User: What is the target?

Expert: It is Rpo3, a subunit of archaeal DNA-directed RNA polymerase, or possibly one domain of it.

User: Here are the starting sequences.

Target: MKLEILNEEDDVLEAQLSNANPAVANALRRSMMTKVPTLAIKELHINQNESGLFDEVLANRMGQIPLTIPQNIDEDDTVHIAVQQEGETAVHASDIQAGNDEAEPVNPDALIVELKEGQELTLEGEAELNTGDEHAKHQGGTIGYQKTDDGQFVFRIESTSGYTNKELLQQSIQEIKDELDEFEEAVAEL

Binder: QEFDPDSIDDEAYELALSLYYDLKEDYENGELDPEEEELYFRLYSIIQRYRRYLRRRRRRNRRRQ

In silico complex, binder last:
């Protein structure tokens, strides 16, 4: 079983999996999408929201903002975030203040909301690591594959999380290894 | 460290089976390197132990009914 990178253009990584069956190819795809933990805002405490968005819409929009993943974060750690803005302005993802310098929005220009003159937005929240099978906002990316005439699988990988395409692939392989190690440990106690 | 063997996820078992069958074909053709061969026998042992557990569990459940 061999995995090699073919190319990476315009935010899409192409990788080829050789000497594997369809079930292994699907396991790799699912690992990238639903098993790799990613960072996303889980809770907001809105102190003041005079914008044109309901609190629930604002919270959902902020939960969809992909954040880069700090290297030294544990699975139980959270990253505190805050936004404090007054109109007239457009509030972007880059206006999020994070308690960890390594947690930054992947798309700093992403619009959160527009504030008219005199409108205030003040909120705090927590970002957490979690997986796409727990909540769709934690999905690692959009991944597909096609079987070639030679019986190989060509993946197209586009991260939608704080990982680069290559990082997502690397993390997904490590996640598969960890799952097998955990299964082995569990079975050893039978 | 509370362990419940009935909580073992079938997805991990299916993943182990998938990898085992990929390696089995190469093993039968003599195409495994030493590290792959070690993984192959590890997977075989794990799969057989879990299958034995599943058979014991099915027999216990039938007897209770």
């Amino acid at each position: 079983m061999k995995l090699e990178i073919l190319n990476e253009e315009d935010d899409v990584l192409e990788a080829q999996l050789s000497n594997a069956n369809p079930a292994v190819a699907n396991a790799l795809r699912r690992s990238m999408m639903t098993k790799v933990p990613t960072l996303a805002i889980k809770e907001l405490h809105i102190n003041q929201n005079e914008s044109g968005l309901f609190d629930e819409v604002l919270a959902n929009r902020m939960g969809q903002i992909p954040l880069t993943i700090p290297q030294n974060i544990d699975e139980d750690d959270t990253v505190h975030i805050a936004v404090q803005q007054e109109g007239e302005t457009a509030v972007h993802a880059s206006d999020i203040q994070a308690g960890n310098d390594e947690a930054e929005p992947v798309n700093p220009d992403a619009l959160i909301v527009e504030l008219k003159e005199g409108q205030e937005l003040t909120l705090e929240g927590e970002a957490e690591l979690n997986t796409g099978d727990e909540h769709a906002k934690h999905q690692g990316g959009t991944i597909g594959y096609q079987k070639t005439d030679d019986g190989q699988f060509v993946f197209r990988i586009e991260s939608t999380s704080g990982y680069t395409n290559k990082e997502l692939l690397q993390q997904s392989i490590q996640e598969i290894k960890d799952e097998l190690d955990e299964f082995e440990e569990a079975v050893a106690e039978l | 460290q509370e362990f419940d063997p009935d909580s073992i996820d079938d997805e991990a078992y299916e993943l182990a089976l998938s990898l085992y069958y990929d390696l089995k074909e190469d093993y039968e053709n003599g195409e495994l390197d030493p590290e792959e061969e070690e993984l192959y026998f590890r997977l075989y042992s794990i799969i057989q132990r879990y299958r034995r557990y599943l058979r014991r569990r099915r027999r216990r459940n039938r007897r209770r009914q």

Where does the binder sit?

Expert: Its two helices lie against the target's last helix, around I176 to V187, and the region around target N21. Structures and outcomes here are computational predictions, not experimental measurements.

User: Binder D22, in the first helix, touches target A20 and hydrogen-bonds to N21. Can D22->N be regarded as beneficial?

Expert: Yes, it is predicted to be beneficial, and it carries forward. Asparagine keeps those contacts, adds a hydrogen bond to target N19's backbone and touches V24. Its amide can donate hydrogen bonds, unlike a carboxylate, which probably suits this loop.

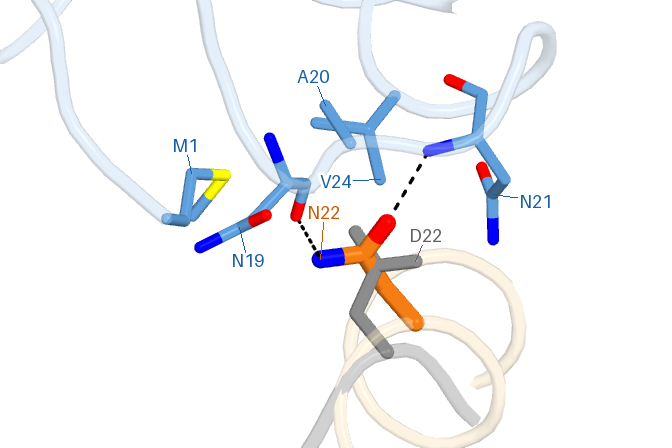
D22->N near target N19, A20 and N21, with the old side chain gray, the new orange and target residues blue. The close-ups each come from a single predicted structure, whose polar contacts are dashed; the text follows the consensus of the predictions, so the two can differ.

User: Binder I8, Y50 and Y53 together cover target F183, A186, V187 and L190. Say whether I8->A, Y50->L and Y53->L raise binding.

Expert: They don't; predicted binding falls sharply. No reliable pose emerges, perhaps because smaller side chains cover this hydrophobic strip poorly.

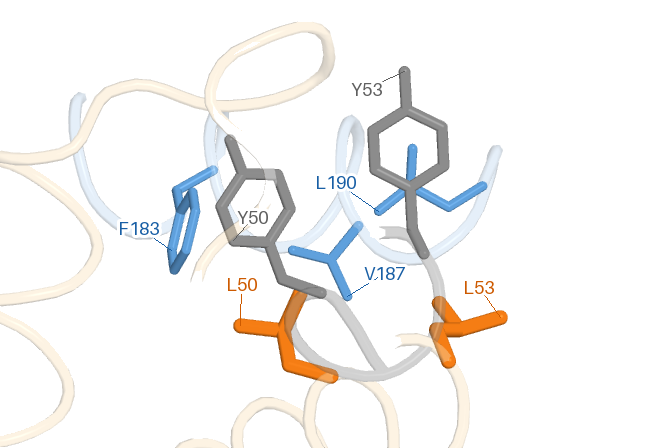
Y50->L and Y53->L near target F183, V187 and L190.

User: Binder F3, in the opening loop, touches target A186 and E189, and A12 touches F183. Do F3->Y and A12->V reduce binding?

Expert: Yes, predicted binding drops. Tyrosine loses target E189, while valine adds E179. Other contacts slip too, so added bulk may disturb the fit.

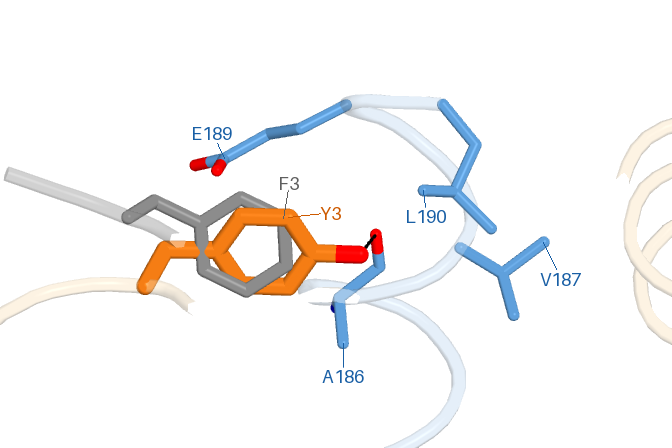
F3->Y near target A186 and E189.

User: Binder S18 meets target N21 and A23, E36 grazes M1, and R49 hydrogen-bonds to the V187 and L190 backbone. Would adopting S18->V, E36->I and R49->F improve our hit?

Expert: No, a large predicted setback, with no dependable pose. Losing arginine's hydrogen bonds could contribute, but no mutation is isolated.

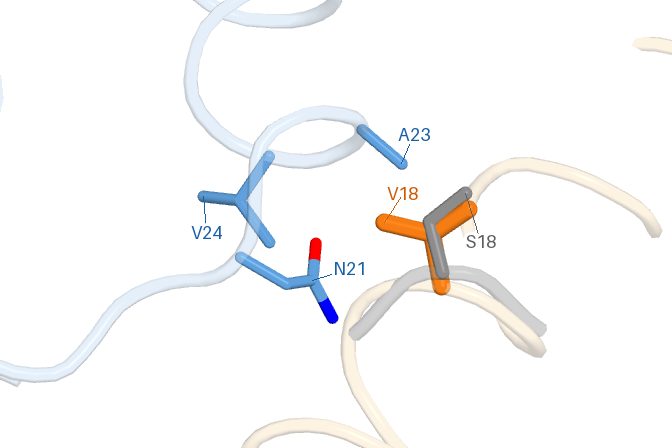
S18->V near target N21, A23 and V24.

User: Binder I8 touches target F183, A186 and L190, and N22 hydrogen-bonds to N19 and N21. Any binding penalty from I8->Y and N22->M?

Expert: Yes, a heavy predicted penalty. Tyrosine keeps only target F183. Methionine touches target M1, A20 and V24 but loses the hydrogen bonds, a plausible cost.

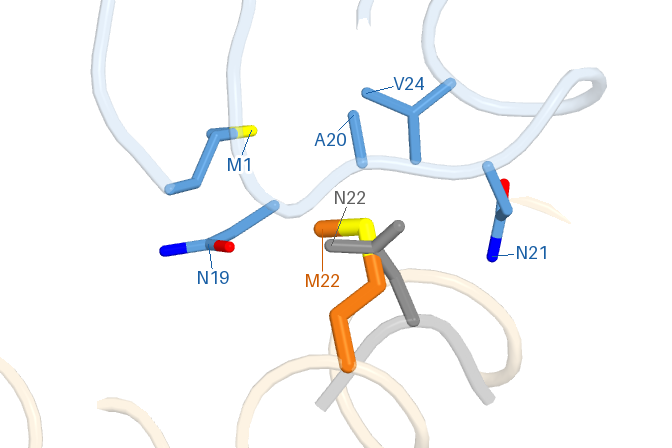
N22->M near target N19, N21 and V24.

User: Binder L19 rests on target V24, L43 on L180, and R49 on V187. Are L19->D, L43->I and R49->F beneficial?

Expert: No, they are predicted to be strongly detrimental, and the pose is uncertain. Putting a charge against hydrophobic target V24 may be costly, and arginine is removed again.

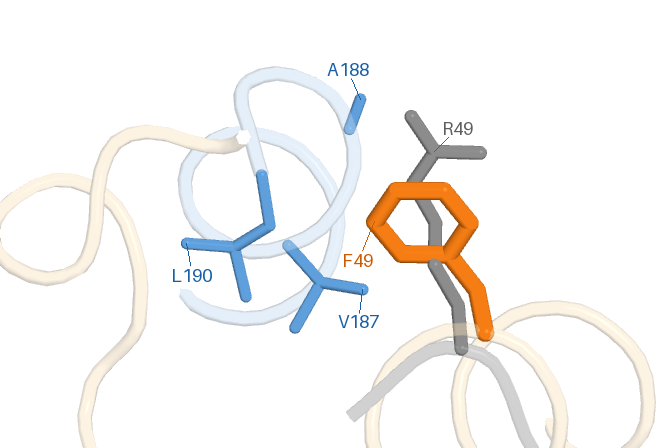
R49->F, laid onto the earlier design's pose, near target V187, A188 and L190.

User: Binder R42, in the second helix, forms salt bridges with target D181 and E184. Say whether R42->W raises binding.

Expert: It doesn't; it lowers predicted binding. Tryptophan touches target L180 and hydrogen-bonds to E184, which apparently doesn't repay the lost charge pairing here.

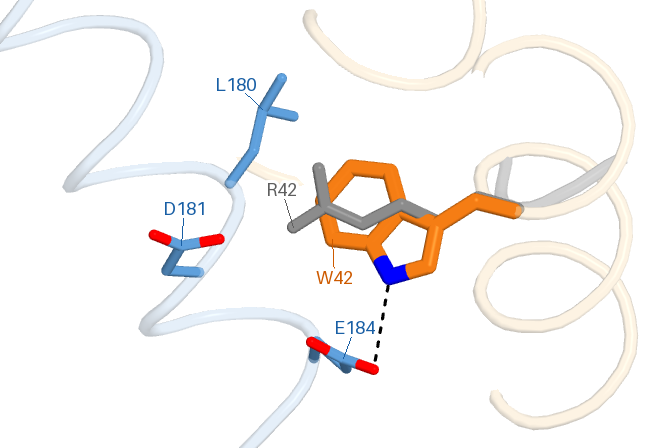
R42->W near target L180, D181 and E184.

User: Binder N22 and R42 hold those same hydrogen bonds and salt bridges, while R51 has no lasting contact. Do N22->S, R42->K and R51->E reduce binding?

Expert: Yes, in the prediction. Lysine keeps both salt bridges, but serine only brushes the target loop, so its shorter reach is a likely cause.

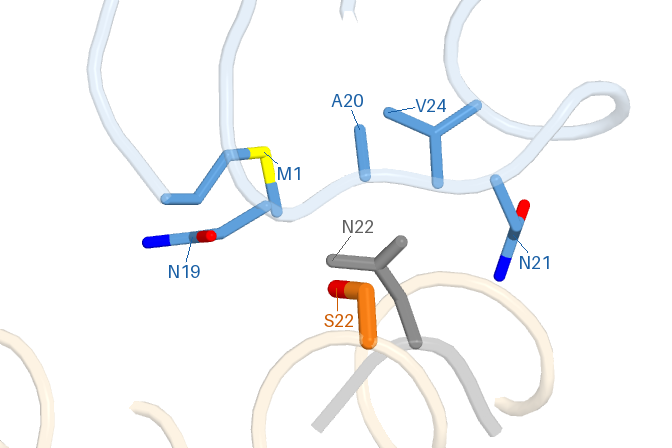
N22->S near target N19, A20 and N21.

User: Binder P5 touches target L190, while Q1 and D9 make no stable contact. Would adopting Q1->R, P5->I and D9->G improve our hit?

Expert: Yes, a predicted improvement, and all three carry forward. Arginine pairs with target E175, isoleucine spans F183 and L190, and glycine skims F183. Binder F3 gains target E182 and F183 as binder I8 disengages. This repacking may help, though the credit can't be divided.

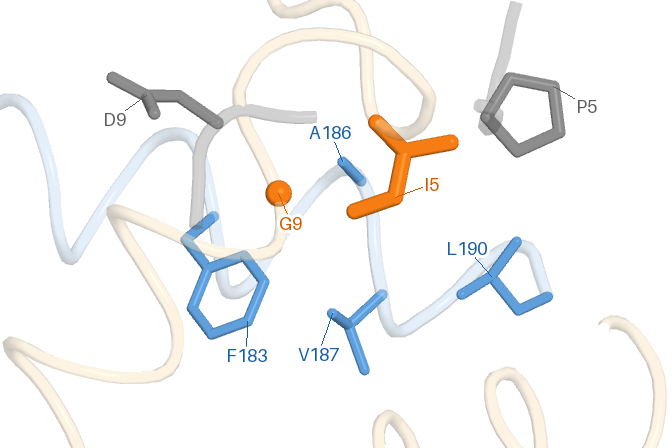
P5->I and D9->G near target F183 and L190, with the old binder laid onto the new pose.

User: Binder A16 touches target F183, S18 meets N21 and A23, and D26 hydrogen-bonds to N19. Any penalty from A16->G, S18->L and D26->N?

Expert: Yes, a predicted penalty. Leucine reaches target A23, V24 and A27, and asparagine bonds to N19's backbone. Glycine, however, loses target F183 and may loosen the binder's helix.

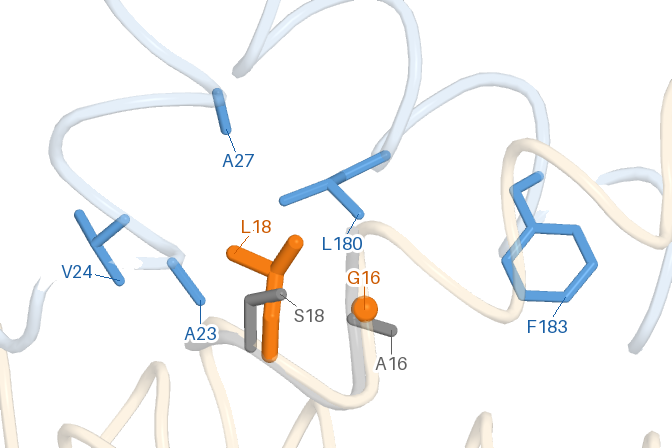
S18->L and A16->G near target A23, V24 and F183.

User: Binder E11 pairs with target K35, A12 touches F183, and L43 touches L180. Are E11->Q, A12->M and L43->E beneficial?

Expert: No, they are highly detrimental in the model. Methionine adds target E179 and L180, but glutamine loses the salt bridge and glutamate sits near target E184. Both charge changes look unfavorable.

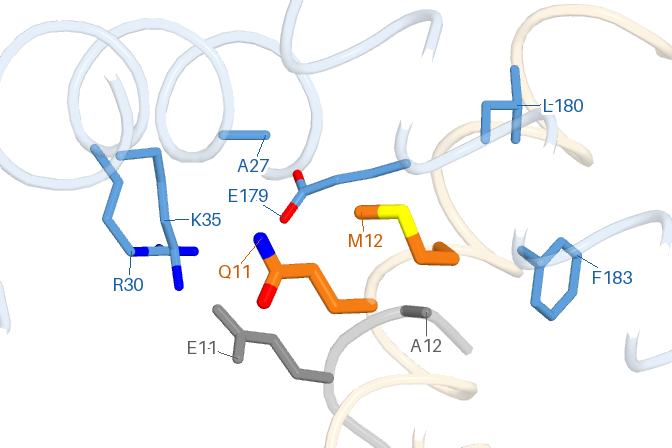
A12->M and E11->Q near target K35, E179 and F183.

User: Binder A12 touches target F183, and L15 touches I176 and E179. Say whether A12->I and L15->H raise binding.

Expert: They don't; predicted binding is much lower. Isoleucine keeps target F183, but histidine trades its position's contacts for A27. Lost hydrophobic packing or crowding at binder position 12 could explain it.

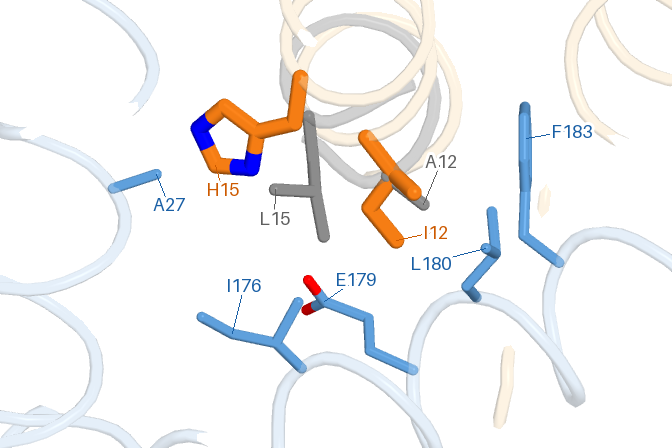
L15->H and A12->I near target A27, I176 and F183.

User: Binder S18 touches target A23 and bonds through backbone to N21, while R57 has no persistent contact. Do S18->A and R57->K reduce binding?

Expert: No, they increase predicted binding, and both are kept. Alanine retains the same contacts and lysine makes none, so contacts don't explain the gain. Alanine's preference for helices might.

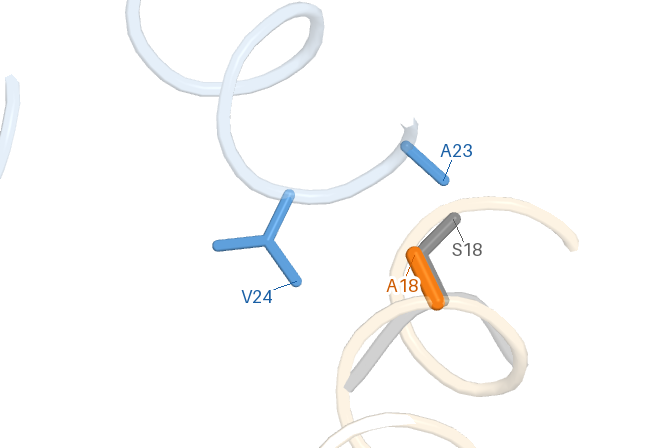
S18->A near target A23 and V24.

User: Binder L19 now only grazes target M1, V24 and L180, and R64 is out of contact. Would adopting L19->F and R64->P improve our hit?

Expert: No, it's predicted to be a lateral change, so neither is kept. Phenylalanine packs against target M1, V24 and I176, and proline stays clear. Binder R42 and L43 lose target L180, perhaps offsetting that.

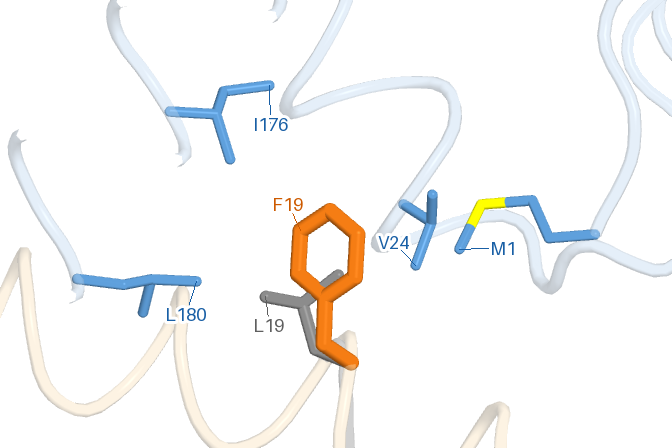
L19->F near target M1, V24 and I176.

User: Binder A18 meets target N21 and A23, R42 pairs with D181 and E184, and R49 bonds to A188's backbone. Any penalty from A18->M, R42->K and R49->M?

Expert: Yes, a large predicted one. The salt bridges survive and both methionines make packing contacts, but the hydrogen bonds to target N21 and A188 disappear, which may be the cost.

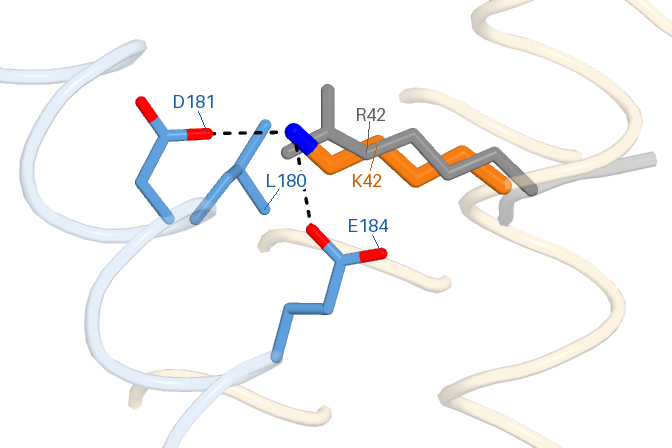
R42->K near target D181 and E184.

User: Binder I8 no longer holds a contact, and L19 still grazes target M1, V24 and L180. Are I8->D and L19->F beneficial?

Expert: Yes, they are predicted to be, and both carry forward. Phenylalanine again meets target M1, V24 and I176, while aspartate makes no lasting contact. Since L19->F gave no gain alongside R64->P, its partner seems to matter, for reasons the contacts leave unclear.

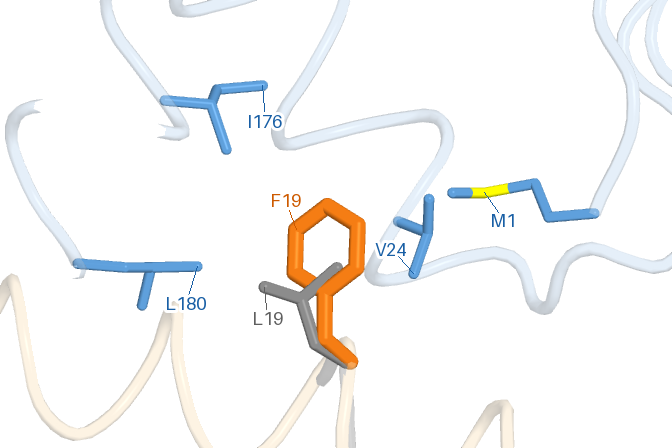
L19->F near target M1, V24, I176 and L180.

User: Binder Y21 brushes target N21, and R42 pairs with D181 and E184. Say whether Y21->D and R42->W raise binding.

Expert: They don't; predicted binding is flat, and the best design so far stands. Aspartate still only brushes target N21. Tryptophan again trades salt bridges for target L180 packing and an E184 hydrogen bond, so its cost appears to depend on context.

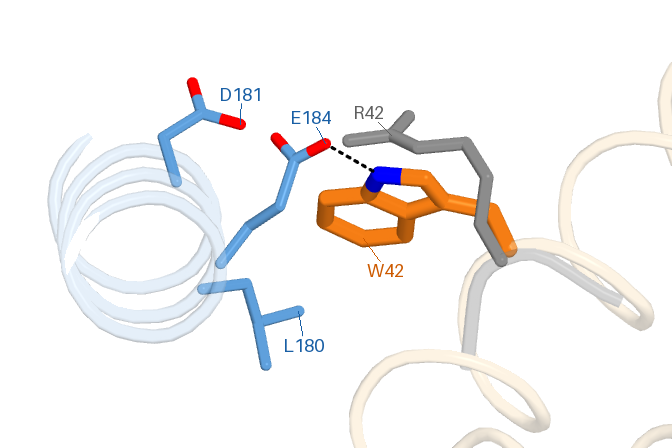
R42->W near target L180, D181 and E184.

User: Which design is best overall?

Expert: The one carrying Q1->R, P5->I, I8->D, D9->G, S18->A, L19->F, D22->N and R57->K. It is predicted to bind far better than the start, with a confidently modelled interface.

Final binder: REFDIDSDGDEAYELALAFYYNLKEDYENGELDPEEEELYFRLYSIIQRYRRYLRRKRRRNRRRQ

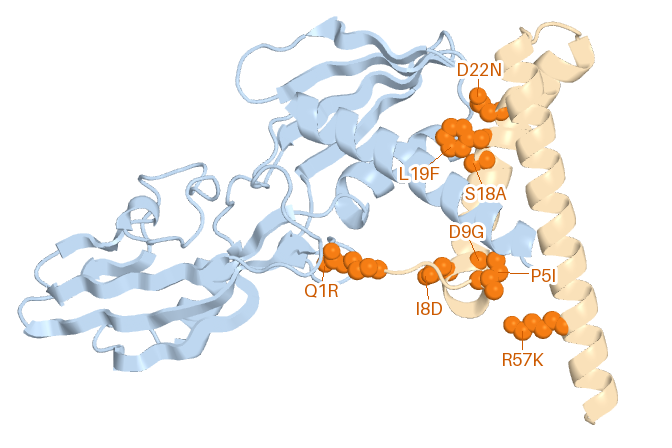
The final complex, with the target pale blue, the binder pale orange and changed side chains as orange spheres.

User: What does this target want from a binder?

Expert: The predictions favor hydrophobic cover for target F183, A186, V187 and L190, supplied by binder F3, I5, Y13, I46, Y50 and Y53, with small alanines at 12 and 16. Binder L15 and F19 cover the patch around target I176 and V24. Beside the target's N19 to N21 loop, they favor an amide at binder 22, the clearest single gain, and alanine at 18.

They also favor complementary charges: binder E11 facing target R30 and K35, and binder R42 facing target D181 and E184. Arginine is preferred at binder 49, near the target's C-terminus.

Variants fare worse in the predictions when they enlarge binder 12 or 18, shrink Y50 and Y53, replace N22, L15 or R49, or put acids at 19 or 43. Those warnings come from combined mutations, so each individual cause remains an inference.